Antibody Fv variants against a Sphingobium antitoxin VbhA domain-containing protein

Target, the antitoxin VbhA domain-containing protein (residues unprefixed): MSMSDPMKFASQASEMSDREIFDSIHAVGSGENDRDFNTAIFDEAQLRGMLSASEVDAIMASDRSAD

Starting Fv (heavy chain H:, light chain L:, each numbered sequentially): VH: EVQLVQSGAEVKKPGSSVKVSCKASGGSFSVEVLSWVRQAPGQGLEWMGGIIPFFGSANYAQKFQGRVTITADESTSTAYMELSSLRSEDTAVYYCARRENDGGKKSGSWGQGTLVTVSS VL: NFMLTQPHSVSESPGKTVTISCTRSSGSIRIYGAYWYQQRPGSAPTTVIYRNSNLQSGVPDRFSGSIDSSSNSASLTISGLKTEDEADYYCQSIDTSLRVFVFGGGTKLTVL

Structure prediction before any mutation:
């Protein structure tokens, strides 16, 4: 199995600080190579109560619009 | 060394409002979820709402929607909870708190509590 | 929304082991996570377990957390009970769709 699969990113996100998660949320629109990493970041942010599912959807819609 | 320090106890009359402060020292105040939790005498813990100070938007338990306002001032690292239209059942200790998410940079996760007494 | 159900009280003798349960009414408690807090009389709560099974720094390792996915419940287990463990214990979890945290009703542990 590749070491860059979704479970690796989920584990990585769970160990990140709140600042690191926050900064990664704001970097989503700039990096396309790590779709699974971005998913792990948003999942982790939701589990921490930083974002709701609807807020994640709004961010993703806004990022597409800003392009 | 990270601490949450709350304002002092208050005695209020029914129908009035109370505003409790929670000053954080240390840590990343702007990006951490800060919650308000209350506990009536002899009762359990009740989550009221929370805020991420950077976004400034708060989220509330349905029970308190419309009566509670949670705000944050990043320049002073202080969060506030205001509860309006006070009733005797709002007599409680009010805590601010942060959850541990990543195994910890050792936060003082809970403030010391602020007793609010609502009596006529 | 969801509810977290805890027994109202449990008791056990010093040196023994006790388990306190916390059942989530909807949504996977394993995925959303369970937190455990201890509150001694007259004191603010303190964190014991974060994210299901992780022991908070400074908490004795005779405290442990676990998940039973089949019953959708979390458990706090305290072995080698001491009289200082007498406290109220609360579980907590999140509704990520609403960004709402929920406490269980609390369990009073008596050490006889």
């Amino acid at each position: 199995m590749s070491m860059s699969d979704p479970m690796k990113f989920a584990s990585q996100a769970s160990e990140m600080s709140d600042r690191e998660i926050f900064d990664s949320i704001h970097a989503v629109g700039s990096g396309e190579n790590d779709r699974d990493f971005n998913t792990a970041i948003f999942d982790e942010a939701q589990l921490r109560g930083m974002l709701s599912a609807s807020e994640v959807d709004a961010i993703m819609a806004s990022d597409r619009s800003a392009d | 060394e990270v601490q949450l320090v709350q304002s002092g106890a208050e005695v209020k009359k029914p129908g009035s409002s109370v505003k409790v402060s929670c000053k954080a020292s240390g840590g990343s105040f702007s990006v951490e979820v800060l919650s308000w939790v209350r506990q009536a005498p002899g009762q359990g813990l009740e989550w009221m709402g929370g805020i991420i100070p950077f976004f400034g938007s708060a989220n509330y338990a349905q029970k308190f929607q419309g009566r509670v306002t949670i705000t944050a001032d990043e320049s002073t690292s202080t969060a506030y909870m205001e509860l309006s239209s006070l009733r005797s059942e709002d007599t409680a200790v009010y805590y601010c708190a942060r959850r541990e998410n990543d195994g910890g940079k050792k936060s003082g996760s809970w403030g010391q509590g602020t007793l609010v007494t609502v009596s006529s | 929304n969801f509810m977290l159900t805890q027994p109202h009280s449990v008791s056990e003798s010093p040196g023994k082991t006790v388990t306190i349960s916390c059942t989530r009414s909807s949504g996977s408690i394993r995925i959303y996570g369970a937190y455990w807090y201890q509150q001694r009389p007259g004191s603010a709560p303190t964190t014991v377990i974060y994210r299901n099974s992780n022991l908070q720094s400074g908490v004795p390792d005779r405290f442990s957390g676990s998940i039973d996915s089949s019953s959708n419940s979390a458990s706090l287990t305290i072995s080698g009970l001491k009289t200082e463990d007498e406290a109220d214990y609360y579980c907590q979890s999140i509704d990520t769709s609403l960004r709402v945290f929920v406490f269980g009703g609390g369990t009073k542990l008596t050490v006889l």

Nothing here is measured in an experiment; structures and binding effects alike are computational predictions.

Q: Before I put L:R99F on the order sheet, is it predicted to hurt binding?

A: Yes, predicted binding suffers badly. In CDR-L3, L:Arg99 forms a salt bridge with Glu55, hydrogen bonds to the Met50 backbone and rests against Gly49, Leu51 and Ser52. A phenylalanine side chain can make neither polar interaction, a likely cause, although the candidate yields no reliable model of the complex. The starting design remains the template, meaning the best design so far.

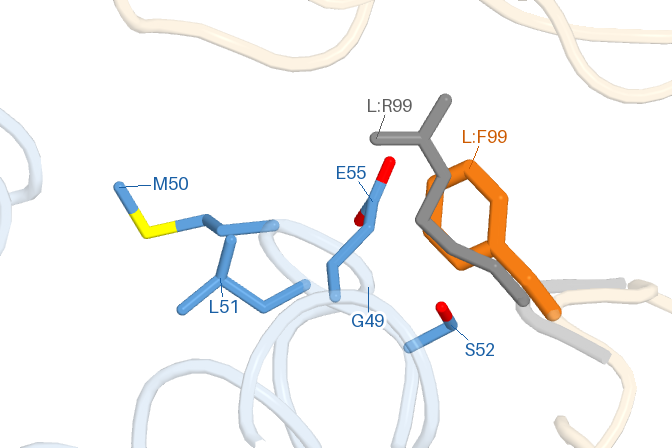
L:R99F beside target Gly49 to Ser52 and Glu55, with the old side chain gray, the new one orange and target residues blue. Dashes in these pictures mark polar contacts in a single prediction; the discussion ignores those that don't recur across predictions.

Q: Does H:I52V leave binding intact?

A: Yes, and it improves predicted binding. This CDR-H2 residue lies against Met50 as either isoleucine or valine. Removing a methyl group may let its neighbors settle closer, since H:Val33 now touches Gly49 and L:Arg99 hydrogen bonds to the Gly49 backbone. This candidate becomes the template.

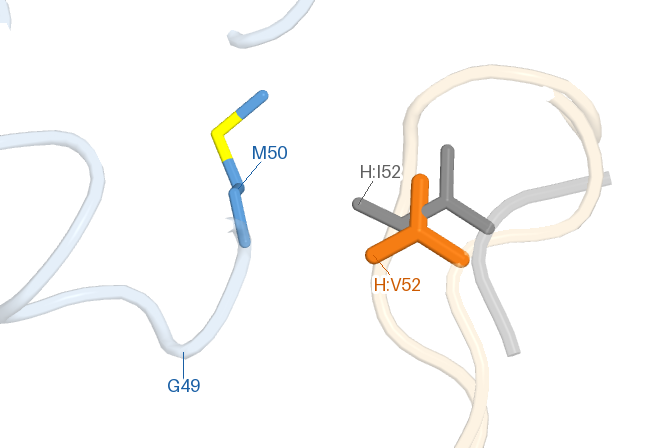
H:I52V with target Gly49 and Met50.

Q: Is L:I94E enhancing, neutral or detrimental for affinity?

A: Strongly detrimental, by prediction. L:Ile94 in CDR-L3 only grazes Gln46, Leu47 and Gly49, and the glutamate candidate cannot be placed reliably on the target. Such light contacts hardly explain the loss; a charge here may be costly to bury or may disturb the loop.

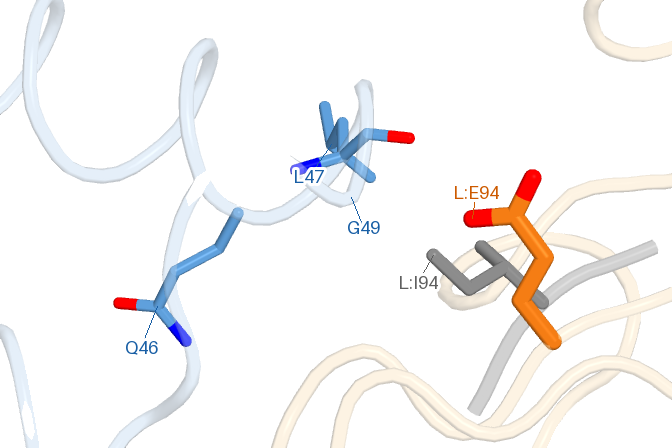
L:I94E with target Gln46, Leu47 and Gly49.

Q: Would L:R51G be preferred over the template?

A: No, the template is predicted to bind better. L:Arg51 in CDR-L2 pairs with Glu44 while sitting near the positive Arg48. Glycine makes no lasting contact, which suggests that the salt bridge outweighs any repulsion.

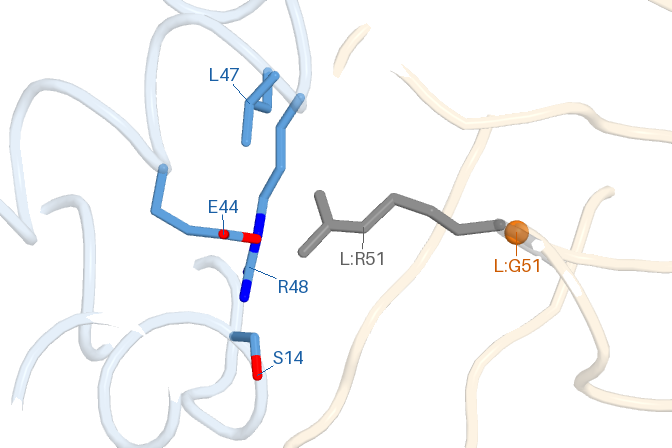
L:R51G with target Ser14, Glu44, Leu47 and Arg48.

Q: Consider H:V31Y. Does it raise, lower or preserve binding?

A: It lowers computed binding. H:Val31 in CDR-H1 fits against Asp18, Arg19 and Phe22 on a target helix, and tyrosine keeps only the latter two. H:Asp102 gains contact with Ser17, but H:Asn101 trades its backbone hydrogen bonds to Asp18 for side-chain bonding. The bulky ring probably disturbs the fit around Asp18.

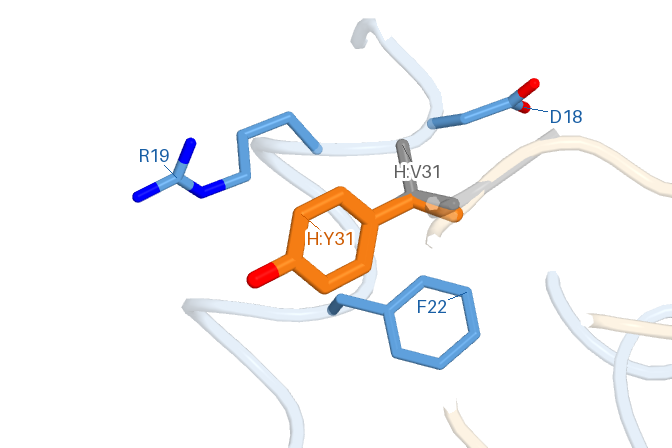
H:V31Y with target Asp18, Arg19 and Phe22.

Q: Before I order H:S28R/H:G103H, does it hurt binding?

A: Yes, modelled binding suffers. H:Ser28 in CDR-H1 only brushes Arg19, and arginine puts a like charge beside it. In CDR-H3, histidine skims Ser17 just as H:Gly103 does. Repulsion is a plausible cause, but neither replacement is tested alone.

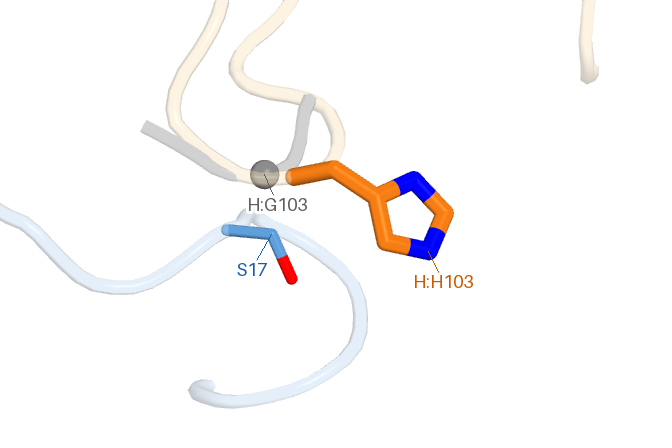
H:G103H with target Ser17.

Q: Does H:S28Y leave binding intact?

A: Yes, predicted binding is essentially untouched. Tyrosine leans on Arg19 and hydrogen bonds to it, while H:Val31 loses its own contact with that residue. Gain and loss may cancel, and the template keeps serine.

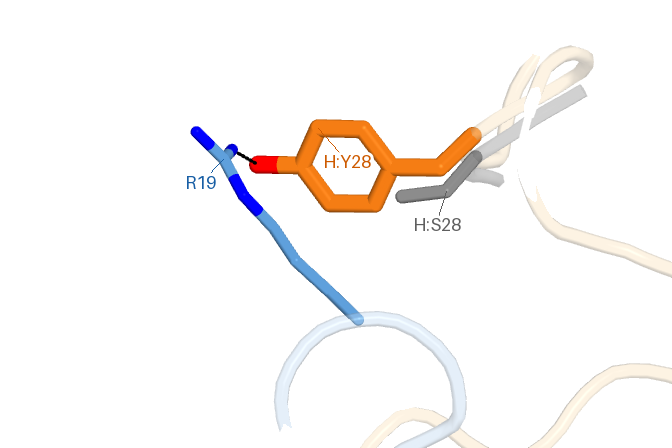
H:S28Y with target Arg19.

Q: How would you classify H:F54G/H:G104K: enhancing, neutral or detrimental?

A: Enhancing, in the prediction. Removing the H:Phe54 ring from CDR-H2 gives up most of its contact with Phe22, but neighboring H:Phe55 now reaches Ile25 and Met50. Position H:104 in CDR-H3 has no stable target contact before or after, and H:Asn101 loses contact with Arg48. Glycine may give H:Phe55 room to settle onto the hydrophobic surface, though the credit cannot be divided between the replacements. Both enter the template.

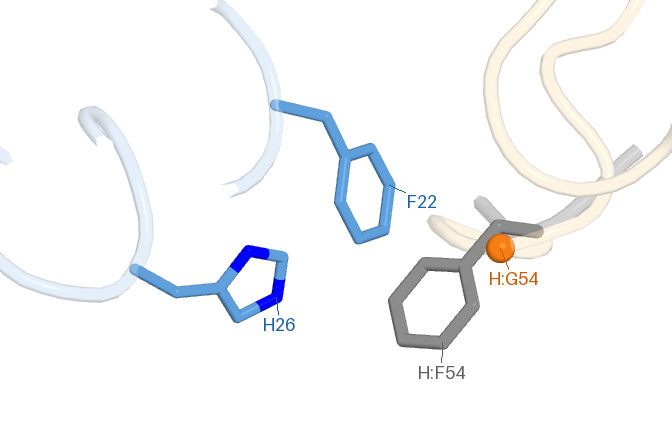
H:F54G with target Phe22 and His26.

Q: Would L:Q56L be preferred for engaging the target?

A: No; neither it nor the template is predicted to bind better. This CDR-L2 position makes no persistent target contact as glutamine or leucine, which probably explains the indifference. Glutamine stays.

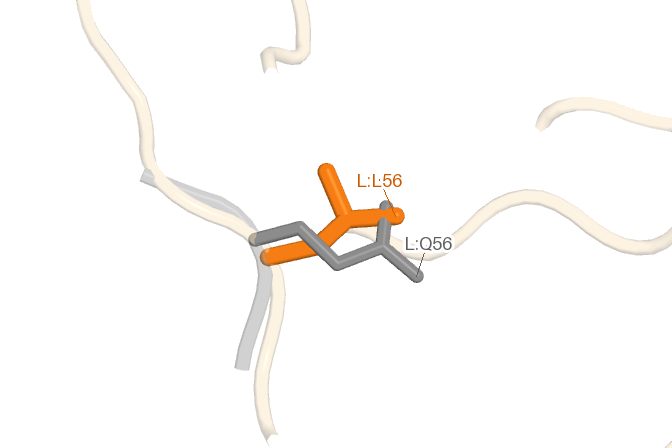
L:Q56L, with no target residue near enough to draw.

Q: Does L:Y32A raise, lower or preserve binding?

A: It raises predicted binding. L:Tyr32 in CDR-L1 rests on Leu47, which alanine scarcely reaches, and L:Arg99 loses its hydrogen bond to the Gly49 backbone. These losses do not explain the improvement, though relief of crowding is conceivable. Alanine joins the template.

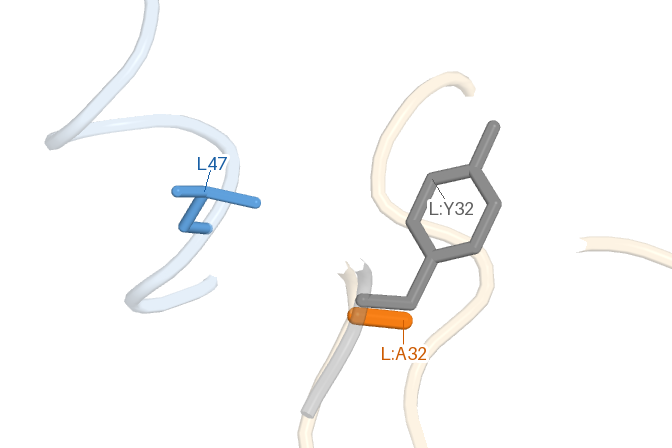
L:Y32A with target Leu47.

Q: Before H:D102E/L:S97T goes on the order sheet, does it hurt binding?

A: No, it is predicted to be essentially neutral. Either acid at H:102 in CDR-H3 only grazes Ser17. Position L:97 in CDR-L3 keeps its backbone-to-backbone hydrogen bond with Ala53, an interaction that does not directly involve the side chain. The L:Thr96 backbone gains a hydrogen bond to Gln46 without evident benefit, and neither replacement is kept.

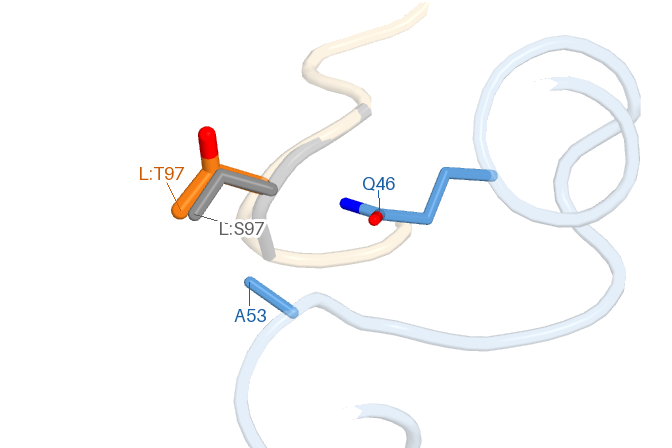
L:S97T with target Gln46 and Ala53.

Q: Does H:S57Y leave binding intact?

A: Yes, computed binding is about the same. H:Ser57 in CDR-H2 hydrogen bonds to Glu55, whereas tyrosine lies against Leu51 and Glu55. Packing seems to compensate for the lost polar contact, and the template stands.

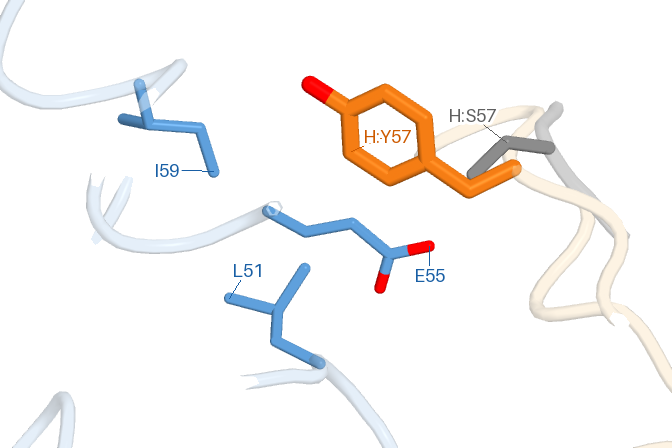
H:S57Y with target Leu51, Glu55 and Ile59.

Q: Is H:F55V enhancing, neutral or detrimental?

A: Detrimental to predicted affinity. H:Phe55 spans Phe22, Ile25, His26, Met50 and Leu51, while valine retains only Phe22. L:Arg99 regains its bond to the Gly49 backbone, apparently too little in exchange. Valine is hydrophobic but seems too small for this broad patch.

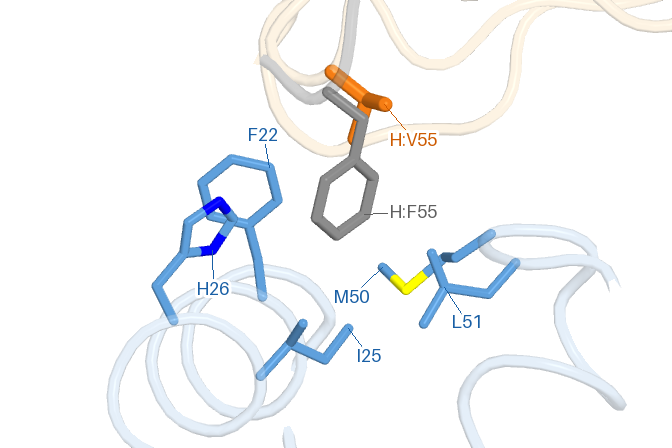
H:F55V with target Phe22, Ile25, His26, Met50 and Leu51.

Q: Would H:S28T/H:D102G be preferred over the template?

A: No; the two are expected to bind about equally. In the current template H:Ser28 hydrogen bonds to Arg19, which threonine merely brushes. Glycine at H:102 skims Ser17 as aspartate does, and H:Asn101 regains contact with Arg48. Both positions appear tolerant, although opposing effects could cancel. The template is unchanged.

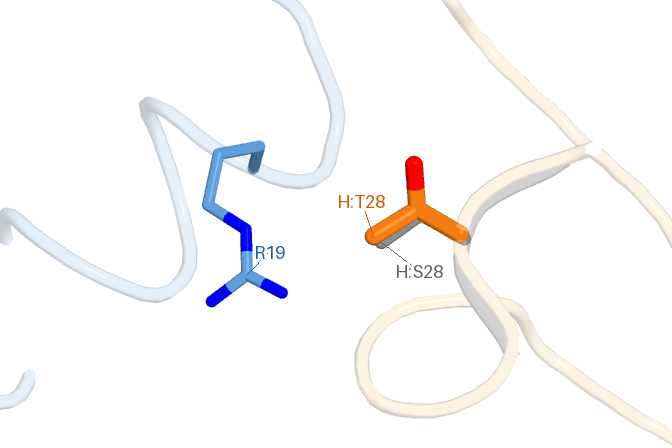
H:S28T with target Arg19.

Q: Consider H:V33L/H:G103R. Does it raise, lower or preserve binding?

A: It lowers modelled binding. H:Val33 in CDR-H1 sits against Met50; leucine loses that contact and only grazes Arg48 and Gly49. Arginine at H:103 gains packing and a salt bridge with Glu15, and L:Arg99 bonds to the Gly49 backbone again. However, the hydrogen bonds from H:Ser28 to Arg19 and from the H:Asn101 backbone to Asp18 disappear. The losses appear to outweigh the gains, with neither replacement isolated as the cause.

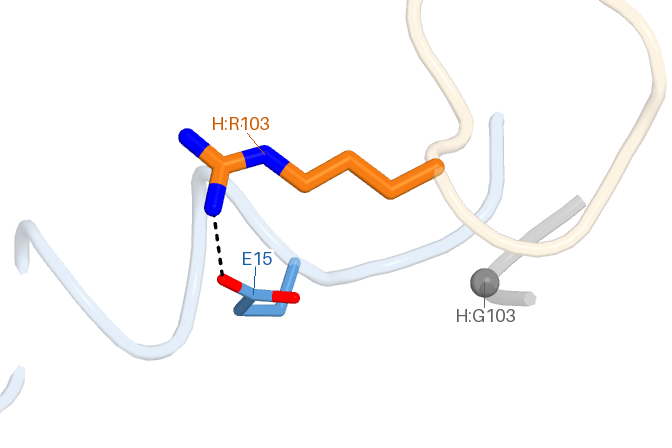
H:G103R with target Glu15, the old binder laid onto the new pose.

Q: Before I order H:D102T, does it hurt binding?

A: No, the predicted effect is essentially neutral. Threonine, like aspartate, hardly meets Ser17. Together with the glutamate and glycine candidates, this suggests that H:102 needs no negative charge. Aspartate stays.

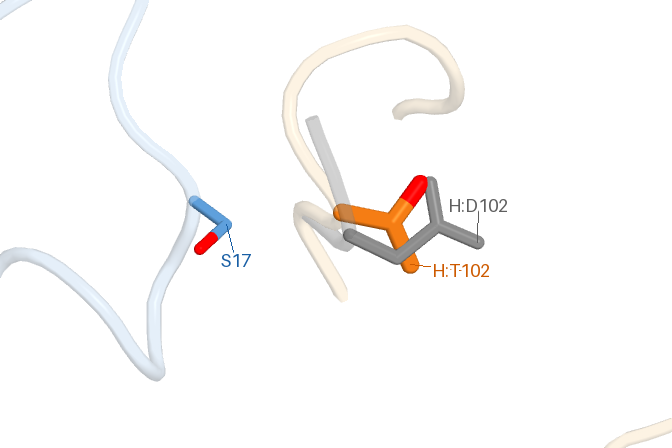
H:D102T with target Ser17.

Q: Which design is best overall?

A: The one carrying H:I52V/H:F54G/H:G104K/L:Y32A. It is predicted to bind far better than the start, and its interface is modelled with confidence.

Its sequence: VH: EVQLVQSGAEVKKPGSSVKVSCKASGGSFSVEVLSWVRQAPGQGLEWMGGIVPGFGSANYAQKFQGRVTITADESTSTAYMELSSLRSEDTAVYYCARRENDGKKKSGSWGQGTLVTVSS VL: NFMLTQPHSVSESPGKTVTISCTRSSGSIRIAGAYWYQQRPGSAPTTVIYRNSNLQSGVPDRFSGSIDSSSNSASLTISGLKTEDEADYYCQSIDTSLRVFVFGGGTKLTVL

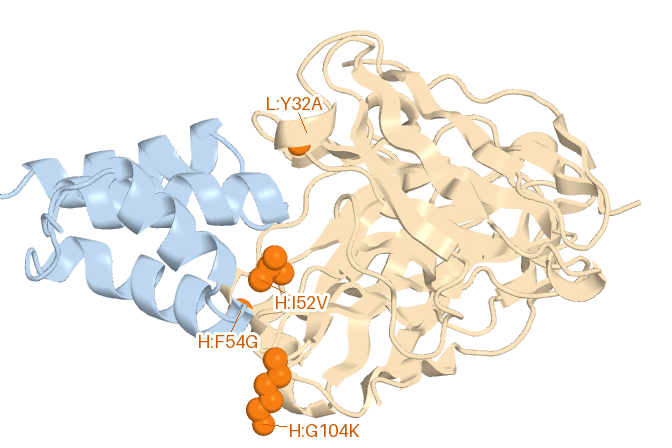
The whole final complex, with the target pale blue, the binder pale orange and side chains that differ from the start as orange spheres.

Q: What does this target want from a binder?

A: The predictions favor a large aromatic side chain at H:55, bridging the Phe22 helix and the loop at Met50 and Leu51. Around it they favor compact hydrophobic residues, with valine at H:31 against the helix and at H:33 and H:52 against Met50. Smaller can be better, as with alanine at L:32 and glycine at H:54, the latter tested only alongside lysine at H:104.

On the polar side, they favor arginine at L:99, for Glu55 and the Met50 backbone, and at L:51, for Glu44. The H:Asn101 backbone bonds to Asp18 also look worth protecting, since both candidates seen to lose them fare worse. Positions H:57, H:102, L:56 and L:97 tolerate the replacements tried, as H:28 does the uncharged ones.

The predictions argue against removing either arginine, shrinking H:55, placing a bulky ring at H:31 or putting an acid at L:94. Arginine at H:28, leucine at H:33 and large residues at H:103 also warrant caution, though that evidence comes only from paired replacements.